# Reading a minibinder's interface with Cas2, replacement by replacement

The starting design is a 90-residue minibinder that lays a β-sheet against Cas2, a CRISPR-associated endoribonuclease from Desulfurobacteriaceae.

Target sequence: MFYVITYDISDDKIRNKLMKLLKNYGRRVQFSCFEVDLTEKELETLKEKIESLIDSSTDKVYIFPVSNYVINDIVKLGIKEKQNESYIL

Starting binder: GDDDIEAEASLALMADGKSLLAIVSFRNVPDDPRERRRVARKYARKMRKLFEKYKDKLGIESMYVIFQFENSPEILIYKISDDGIKFLSS

Folding the sequences together gives this model.
């Protein structure tokens, strides 16, 4: 099963430790976002490791199960992109 | 100003087959929580337009949007559905 894992962790040391942990399971796809391919047993093991690492009172980790994973489809959603494509604003 | 903001998005279909997940990363947003929330709300409305265009073709009922920022560890999460745009978490 594919999962997207994203996190909001303010403490730099904890955030770096989580990033290093997640690199053992998958790849970083955006700033604070990983893709992983795990069995349900592997996911439960990873959840336990995450819970032991973070401060549950301040830190947030979200896990989204996904069926199709489209990581490299980049869409620029800005006024600057429209100007570069000769779109008048 | 907002003219300098760059946004990039990646899309995935969630395992329920009824939701789209969008991961939107920003560059050139000031490192300020109020500015991050203002920009995220602005772009959530843009994402709602995409949801409306594709919801019937994809057979989806909702879109989850995760906003991330180059200069901050903060994330902002919204849910978009026929009921509108709902802020879920940071």

The binder's first strand runs along the target, with backbone hydrogen bonds from A9, L13 and A15 to target V75, S67 and P65. Binder M14, L21, I23 and I66 cover a largely nonpolar patch around target V4, T6, C33 and F64. Further along, binder Q68 reaches target F31 and S32, while binder I75 lies across target T6, Y7, D8 and Y62.

All structures and outcomes here are computational predictions, untested by experiment. Each step makes two replacements in the working design, the best binder so far, and is judged against it.

## Step 1: F69→Y and E70→L

With F69→Y and E70→L in place, the binder is predicted to match the working design. Both sit in a loop beside target F31. Y69 only grazes that ring, as phenylalanine does, and L70 leans on it much as glutamate does. Making this contact more hydrophobic brings no evident benefit, and neither replacement is kept.

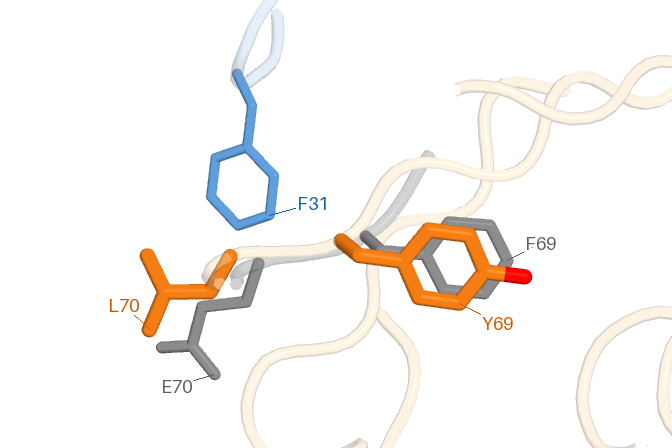
Binder E70→L and F69→Y beside target F31, with old side chains gray, new ones orange and target residues blue. Dashes in these pictures mark polar contacts in a single prediction; the discussion ignores those that don't recur across predictions.

## Step 2: I23→V and Y43→F

The I23→V, Y43→F variant is computed to be neither stronger nor weaker. On the second strand, valine preserves isoleucine's contacts with target Q30 and C33; in the helix, F43 still meets target L77. Both trims seem tolerable, but a new salt bridge from binder K46 to target E81 yields no net advantage. The working design stands.

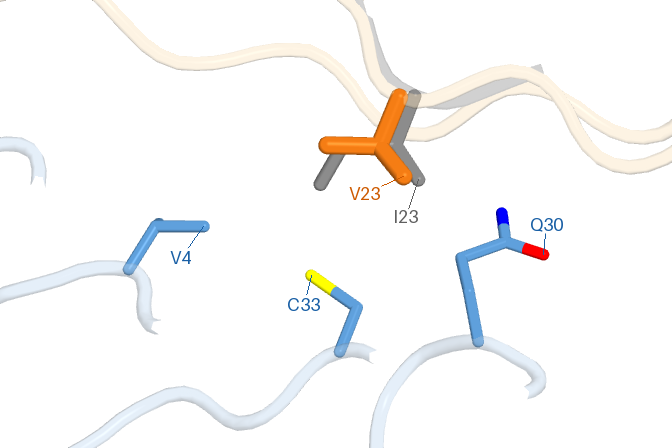
Binder I23→V with target V4, Q30 and C33.

## Step 3: L13→Y and S89→H

L13→Y with S89→H gives a predicted gain in affinity. Y13 retains the first strand's backbone pairing with target S67 and adds contact with target V70. On the last strand, serine hydrogen-bonds to target Y62; histidine keeps that bond, adds another to target D8 and rests against target K60. Its longer, polar side chain plausibly suits this charged corner, though either replacement could be responsible. Both enter the working design.

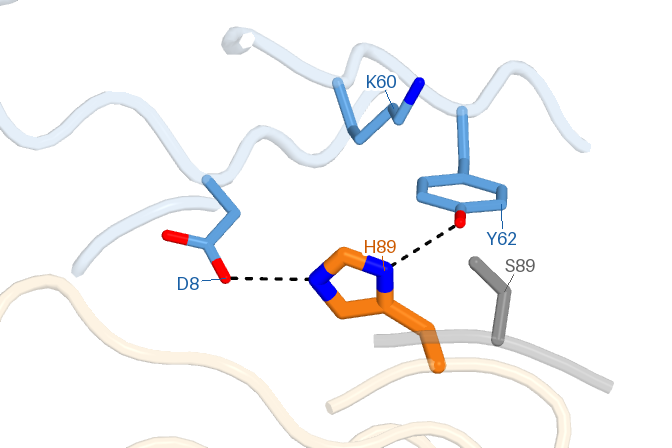
Binder S89→H with target D8, K60 and Y62.

## Step 4: L20→I and L50→Q

With L20→I and L50→Q, the binder appears in the model to bind as well as the working design. Neither leucine has a consistent partner, whereas I20 reaches target I71 and L89, and helical Q50 reaches target I88. Binder Y13 meanwhile leaves target V70, so the gains may simply be offset. We keep both leucines.

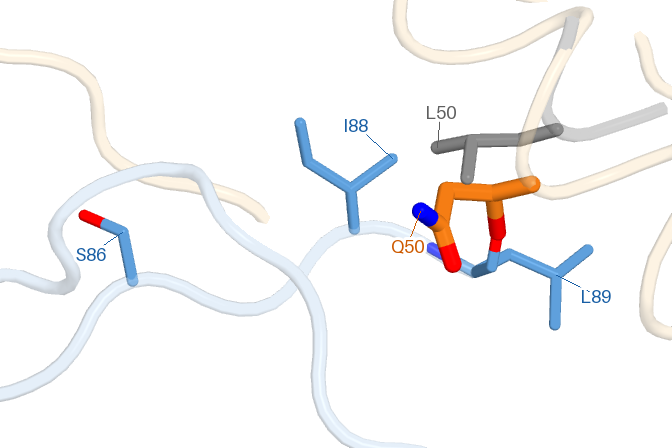
Binder L50→Q near target S86, I88 and L89.

## Step 5: D2→R and M14→V

The variant carrying D2→R and M14→V is the weaker binder in the prediction. D2 only brushes target E81, and arginine finds no lasting partner. On the first strand, methionine reaches target F64, while the shorter valine merely skims target P65 and V66. Lost reach is a plausible cause, although the same F64 contact disappears in step 2 without a penalty. The pair is dropped.

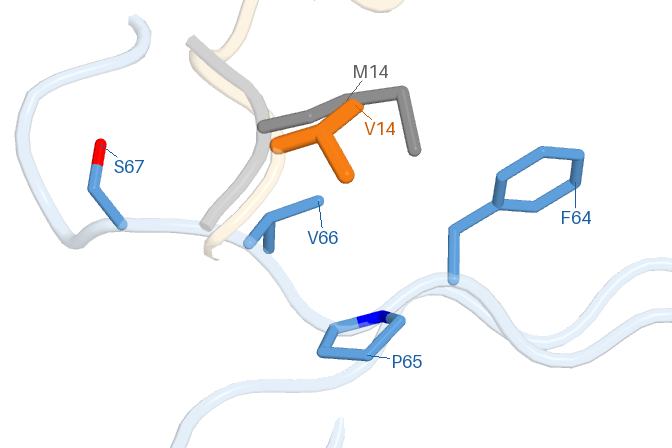
Binder M14→V with target F64, P65, V66 and S67.

## Step 6: S25→H and I75→H

S25→H with I75→H brings a predicted loss of affinity. The variant has no reliable placement on the target, so its contacts cannot be read. In the working design, the small S25 hydrogen-bonds to target Q30 beside F31, and I75 fits against target Y7 and D8. An imidazole ring could crowd either site. Neither is carried forward.

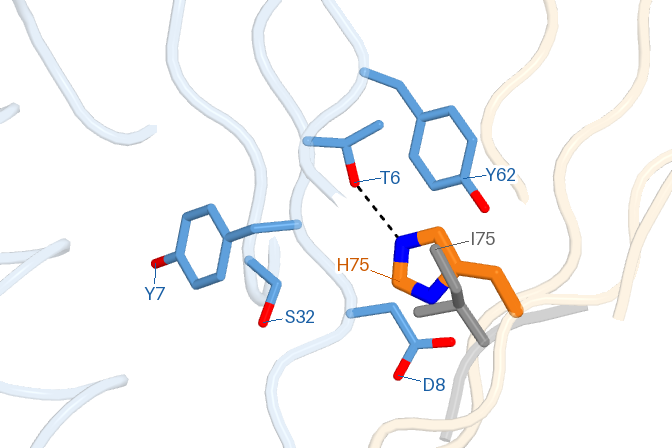
Binder I75→H with target T6, Y7, D8, S32 and Y62.

## Step 7: S10→Y and M14→W

With S10→Y and M14→W, the binder is expected to underperform the working design. Y10 trades serine's hydrogen bond to target Q30 for one to target E35 and spreads over target V4, V29 and Q30. W14 covers target F64 and P65. But the binder shifts, breaking the bonds from its I23 backbone to target Q30 and its H89 to target D8. The large rings seem to gain contact at the expense of the fit elsewhere, and we leave them behind.

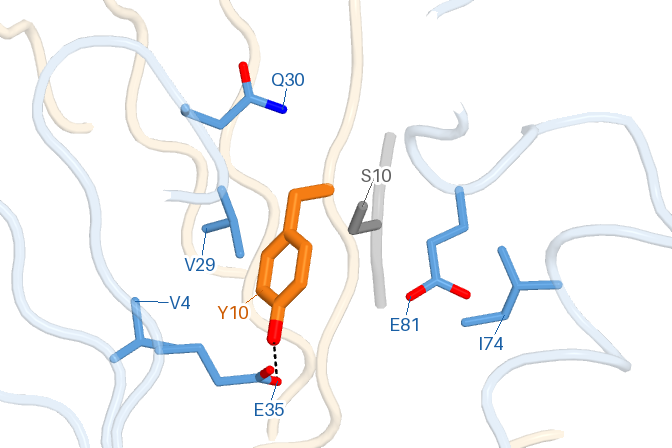
Binder S10→Y among target V4, V29, Q30 and E35.

## Step 8: I75→H and L88→I

The I75→H, L88→I variant is modelled as the weaker binder. Position 88, on the last strand, has little contact with either side chain. H75 hovers near target T6, Y7, D8 and S32 without isoleucine's close fit, and binder M14 loses target F64. Both variants containing H75 fall back, suggesting that this loop prefers an aliphatic residue, although neither isolates it. The working design is unchanged.

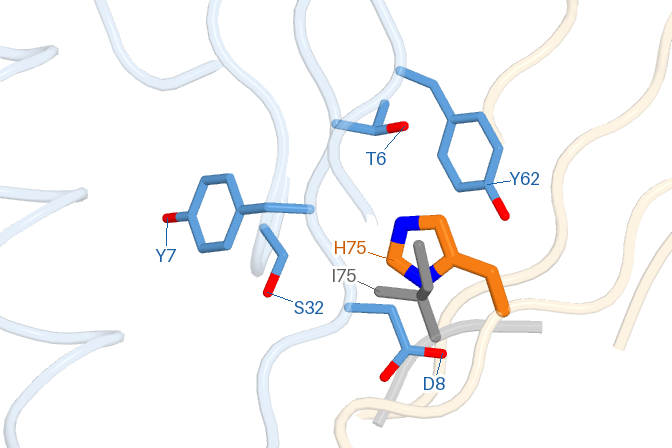
Binder I75→H beside target T6, Y7, D8, S32 and Y62.

## Step 9: S10→I and Q68→E

S10→I with Q68→E leaves predicted affinity about level. I10 gives up the hydrogen bond to target Q30 and instead makes van der Waals contact with target Q30 and I74. E68, similar in shape to glutamine, still bonds to the backbone of target F31 and S32. This looks like an even exchange, and it is not adopted.

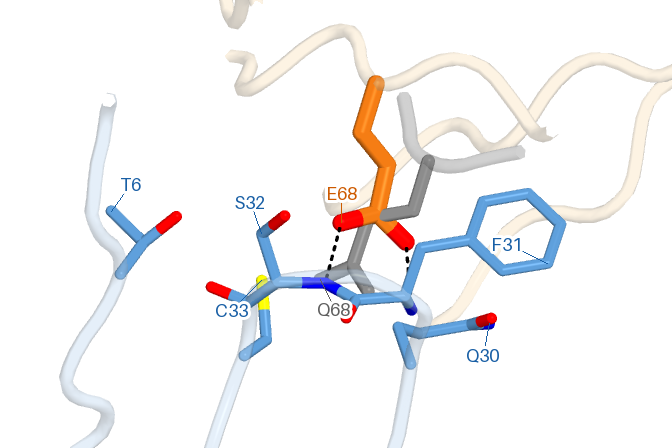
Binder Q68→E with target Q30, F31, S32 and C33.

## Step 10: I66→Q and F69→E

With I66→Q and F69→E, the binder is predicted to fall far short of the working design, and its position on the target is uncertain. I66, on the third strand, normally covers target T6 and F64, while F69 has only glancing contact with target F31. Burying a polar amide against F64 is the likelier problem, but the new charge could also disturb the loop. Both are discarded.

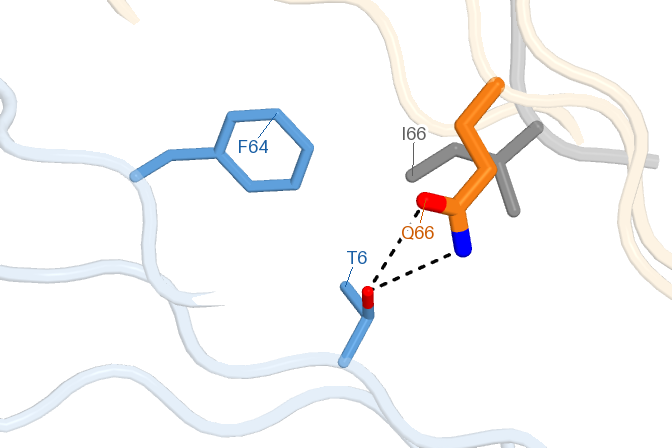
Binder I66→Q with target T6 and F64.

## Step 11: I23→H and I75→Y

The I23→H, I75→Y variant is computed to be much the weaker binder, with no dependable docking arrangement. I23 ordinarily nestles among target V4, Q30 and C33, and I75 against target Y7 and D8. Rings bearing polar groups probably fit these sites poorly, consistent with the tolerance of valine at 23 and the setbacks with histidine at 75. Both isoleucines stay.

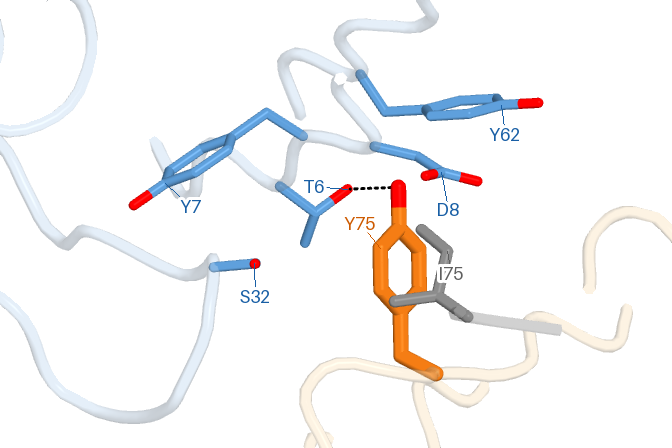
Binder I75→Y with target T6, Y7, D8, S32 and Y62.

## Step 12: A9→G and Y13→R

A9→G with Y13→R comes out at predicted parity. Position 9 only skirts target Q30, I74 and V75 either way. R13 loses tyrosine's contact with target V70 but retains the backbone pairing with target S67, and binder L11 gains a pairing with target I71. The main chain may matter more than the side chain at 13. The working design stands.

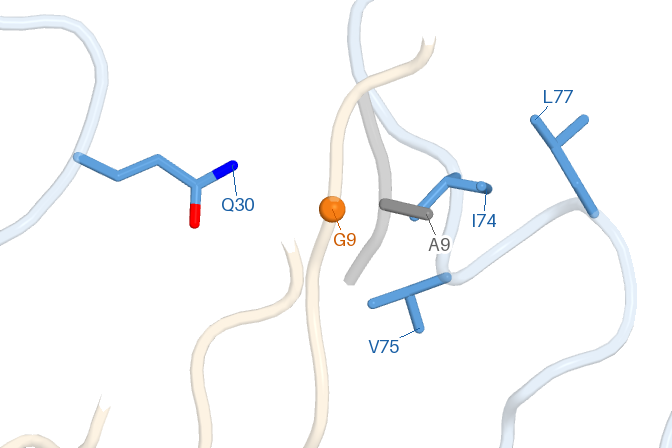
Binder A9→G near target Q30, I74, V75 and L77.

## Step 13: A12→M and Q68→P

With A12→M and Q68→P, the binder is predicted to outbind the working design by a wide margin. Alanine touches target V66; methionine also extends to target V4. Proline gives up glutamine's bonds to the backbone of target F31 and S32 and settles against target Q30, F31 and C33. The binder shifts, bringing its L21 onto target V66 and its I77 onto target F64, while its S10 and I23 lose hydrogen bonds to target Q30.

Better nonpolar packing, perhaps helped by a stiffer loop, seems to outweigh the lost bonds. The credit cannot be divided, and both join the working design.

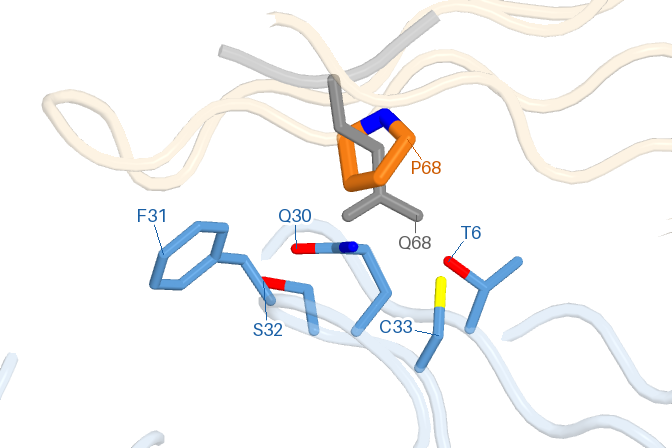
Binder Q68→P with target Q30, F31, S32 and C33.

## Step 14: S10→I and E74→H

The S10→I, E74→H variant is the stronger binder by prediction. S10 now lacks a regular partner, and isoleucine fills the space against target V29 and Y69. In the loop, E74 makes little contact with the like-charged target D8, whereas histidine hydrogen-bonds to it. Binder L11 also pairs with the backbone of target V70.

S10→I brings no gain in step 9, so the difference may lie in the shifted binder, the accompanying replacement, or both. The pair is carried forward.

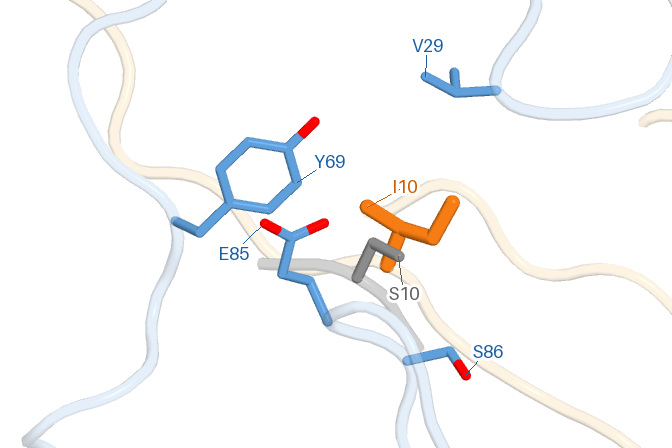
Binder S10→I with target V29, Y69, E85 and S86.

## Step 15: L11→I and S25→D

L11→I with S25→D gives a predicted drop in affinity. D25 retains serine's contacts with target Q30, though it adds a charge. Leucine pairs with target V70 and touches target Y87; the β-branched isoleucine instead pairs with target I71 and touches target I74. Binder I10 also loses target V29 and Y69, suggesting that the altered strand register is costly. Neither is kept.

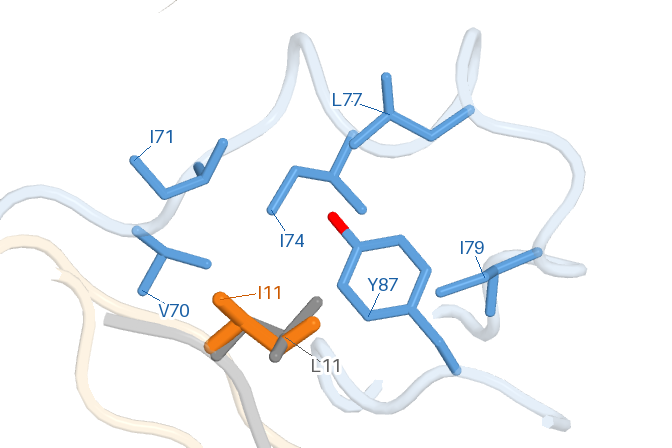
Binder L11→I with target V70, I71, I74 and Y87.

## Step 16: F26→L and I77→L

With F26→L and I77→L, the binder is expected to match the working design. Position 26 goes from no lasting contact to a faint one with target F31. On the fourth strand, leucine covers target Y62 and F64 just as isoleucine does, so either aliphatic shape seems to serve. The working design stays as it is.

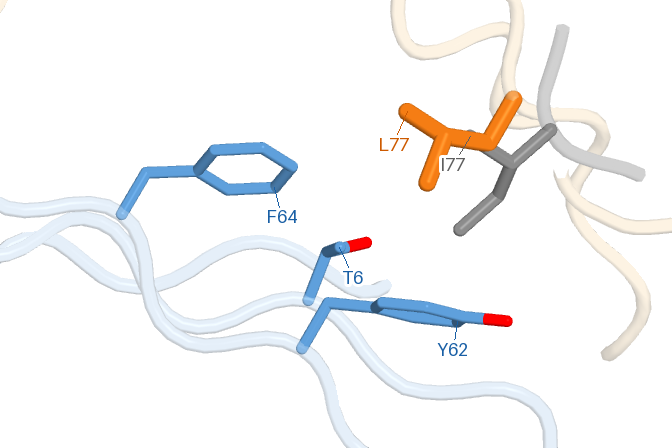
Binder I77→L with target T6, Y62 and F64.

## Step 17: A9→D and L88→E

The A9→D, L88→E variant is predicted to bind more weakly. Position 88 remains at the fringe of target Y62. A9 pairs with the backbone of target Y87 and touches target L89, whereas aspartate hydrogen-bonds to target Q30. The binder shifts, and its I10 and L11 lose their hold on target V29, Y69 and V70. A charge at 9 probably unsettles the first strand. Both replacements are dropped.

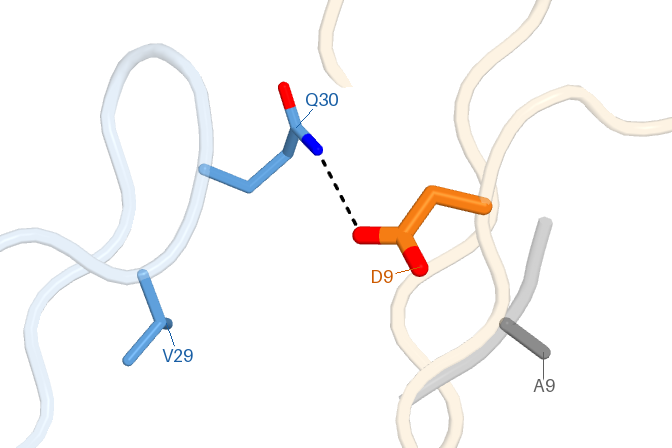
Binder A9→D near target V29 and Q30, with the old binder laid onto the new pose.

## The final design

The best design comes from step 14 and carries S10→I, A12→M, L13→Y, Q68→P, E74→H and S89→H. It is predicted to bind far better than the start, with a confidently modelled interface.

Final binder: GDDDIEAEAILMYMADGKSLLAIVSFRNVPDDPRERRRVARKYARKMRKLFEKYKDKLGIESMYVIFPFENSPHILIYKISDDGIKFLHS

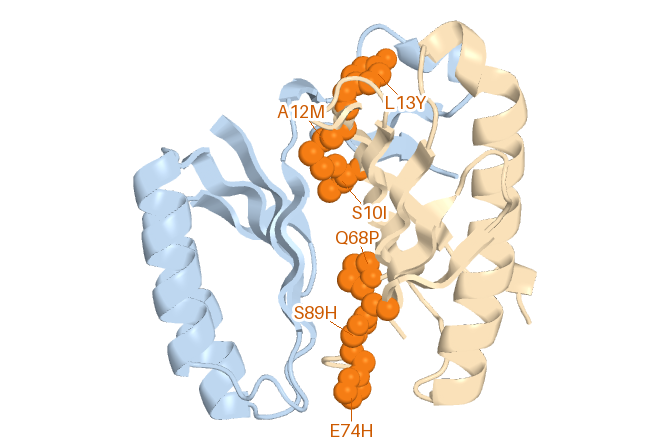
The final complex, with the target pale blue, the binder pale orange and side chains that differ from the start as orange spheres.

## What this target wants

The predictions favor a first strand whose backbone pairs with the target: binder A7 and A9 with target L89 and Y87, and binder L11, Y13 and A15 with target V70, S67 and P65. Its side chains do best small and uncharged at 9, and nonpolar at 10 to 12 and at 14, with leucine at 11 and flexible methionines at 12 and 14.

They also favor aliphatic residues at binder 21, 23, 66, 75 and 77 over the target surface around V4, T6, C33, Y62 and F64. Proline at 68 suits target F31 and C33, serine at 25 serves target Q30, and histidines at 74 and 89 offer hydrogen bonds to target D8.

The changes to avoid are rings at binder 23 or 75, a polar residue at 66, and bulk or charge that displaces the first strand. Since every replacement comes with a partner, these preferences remain inferences.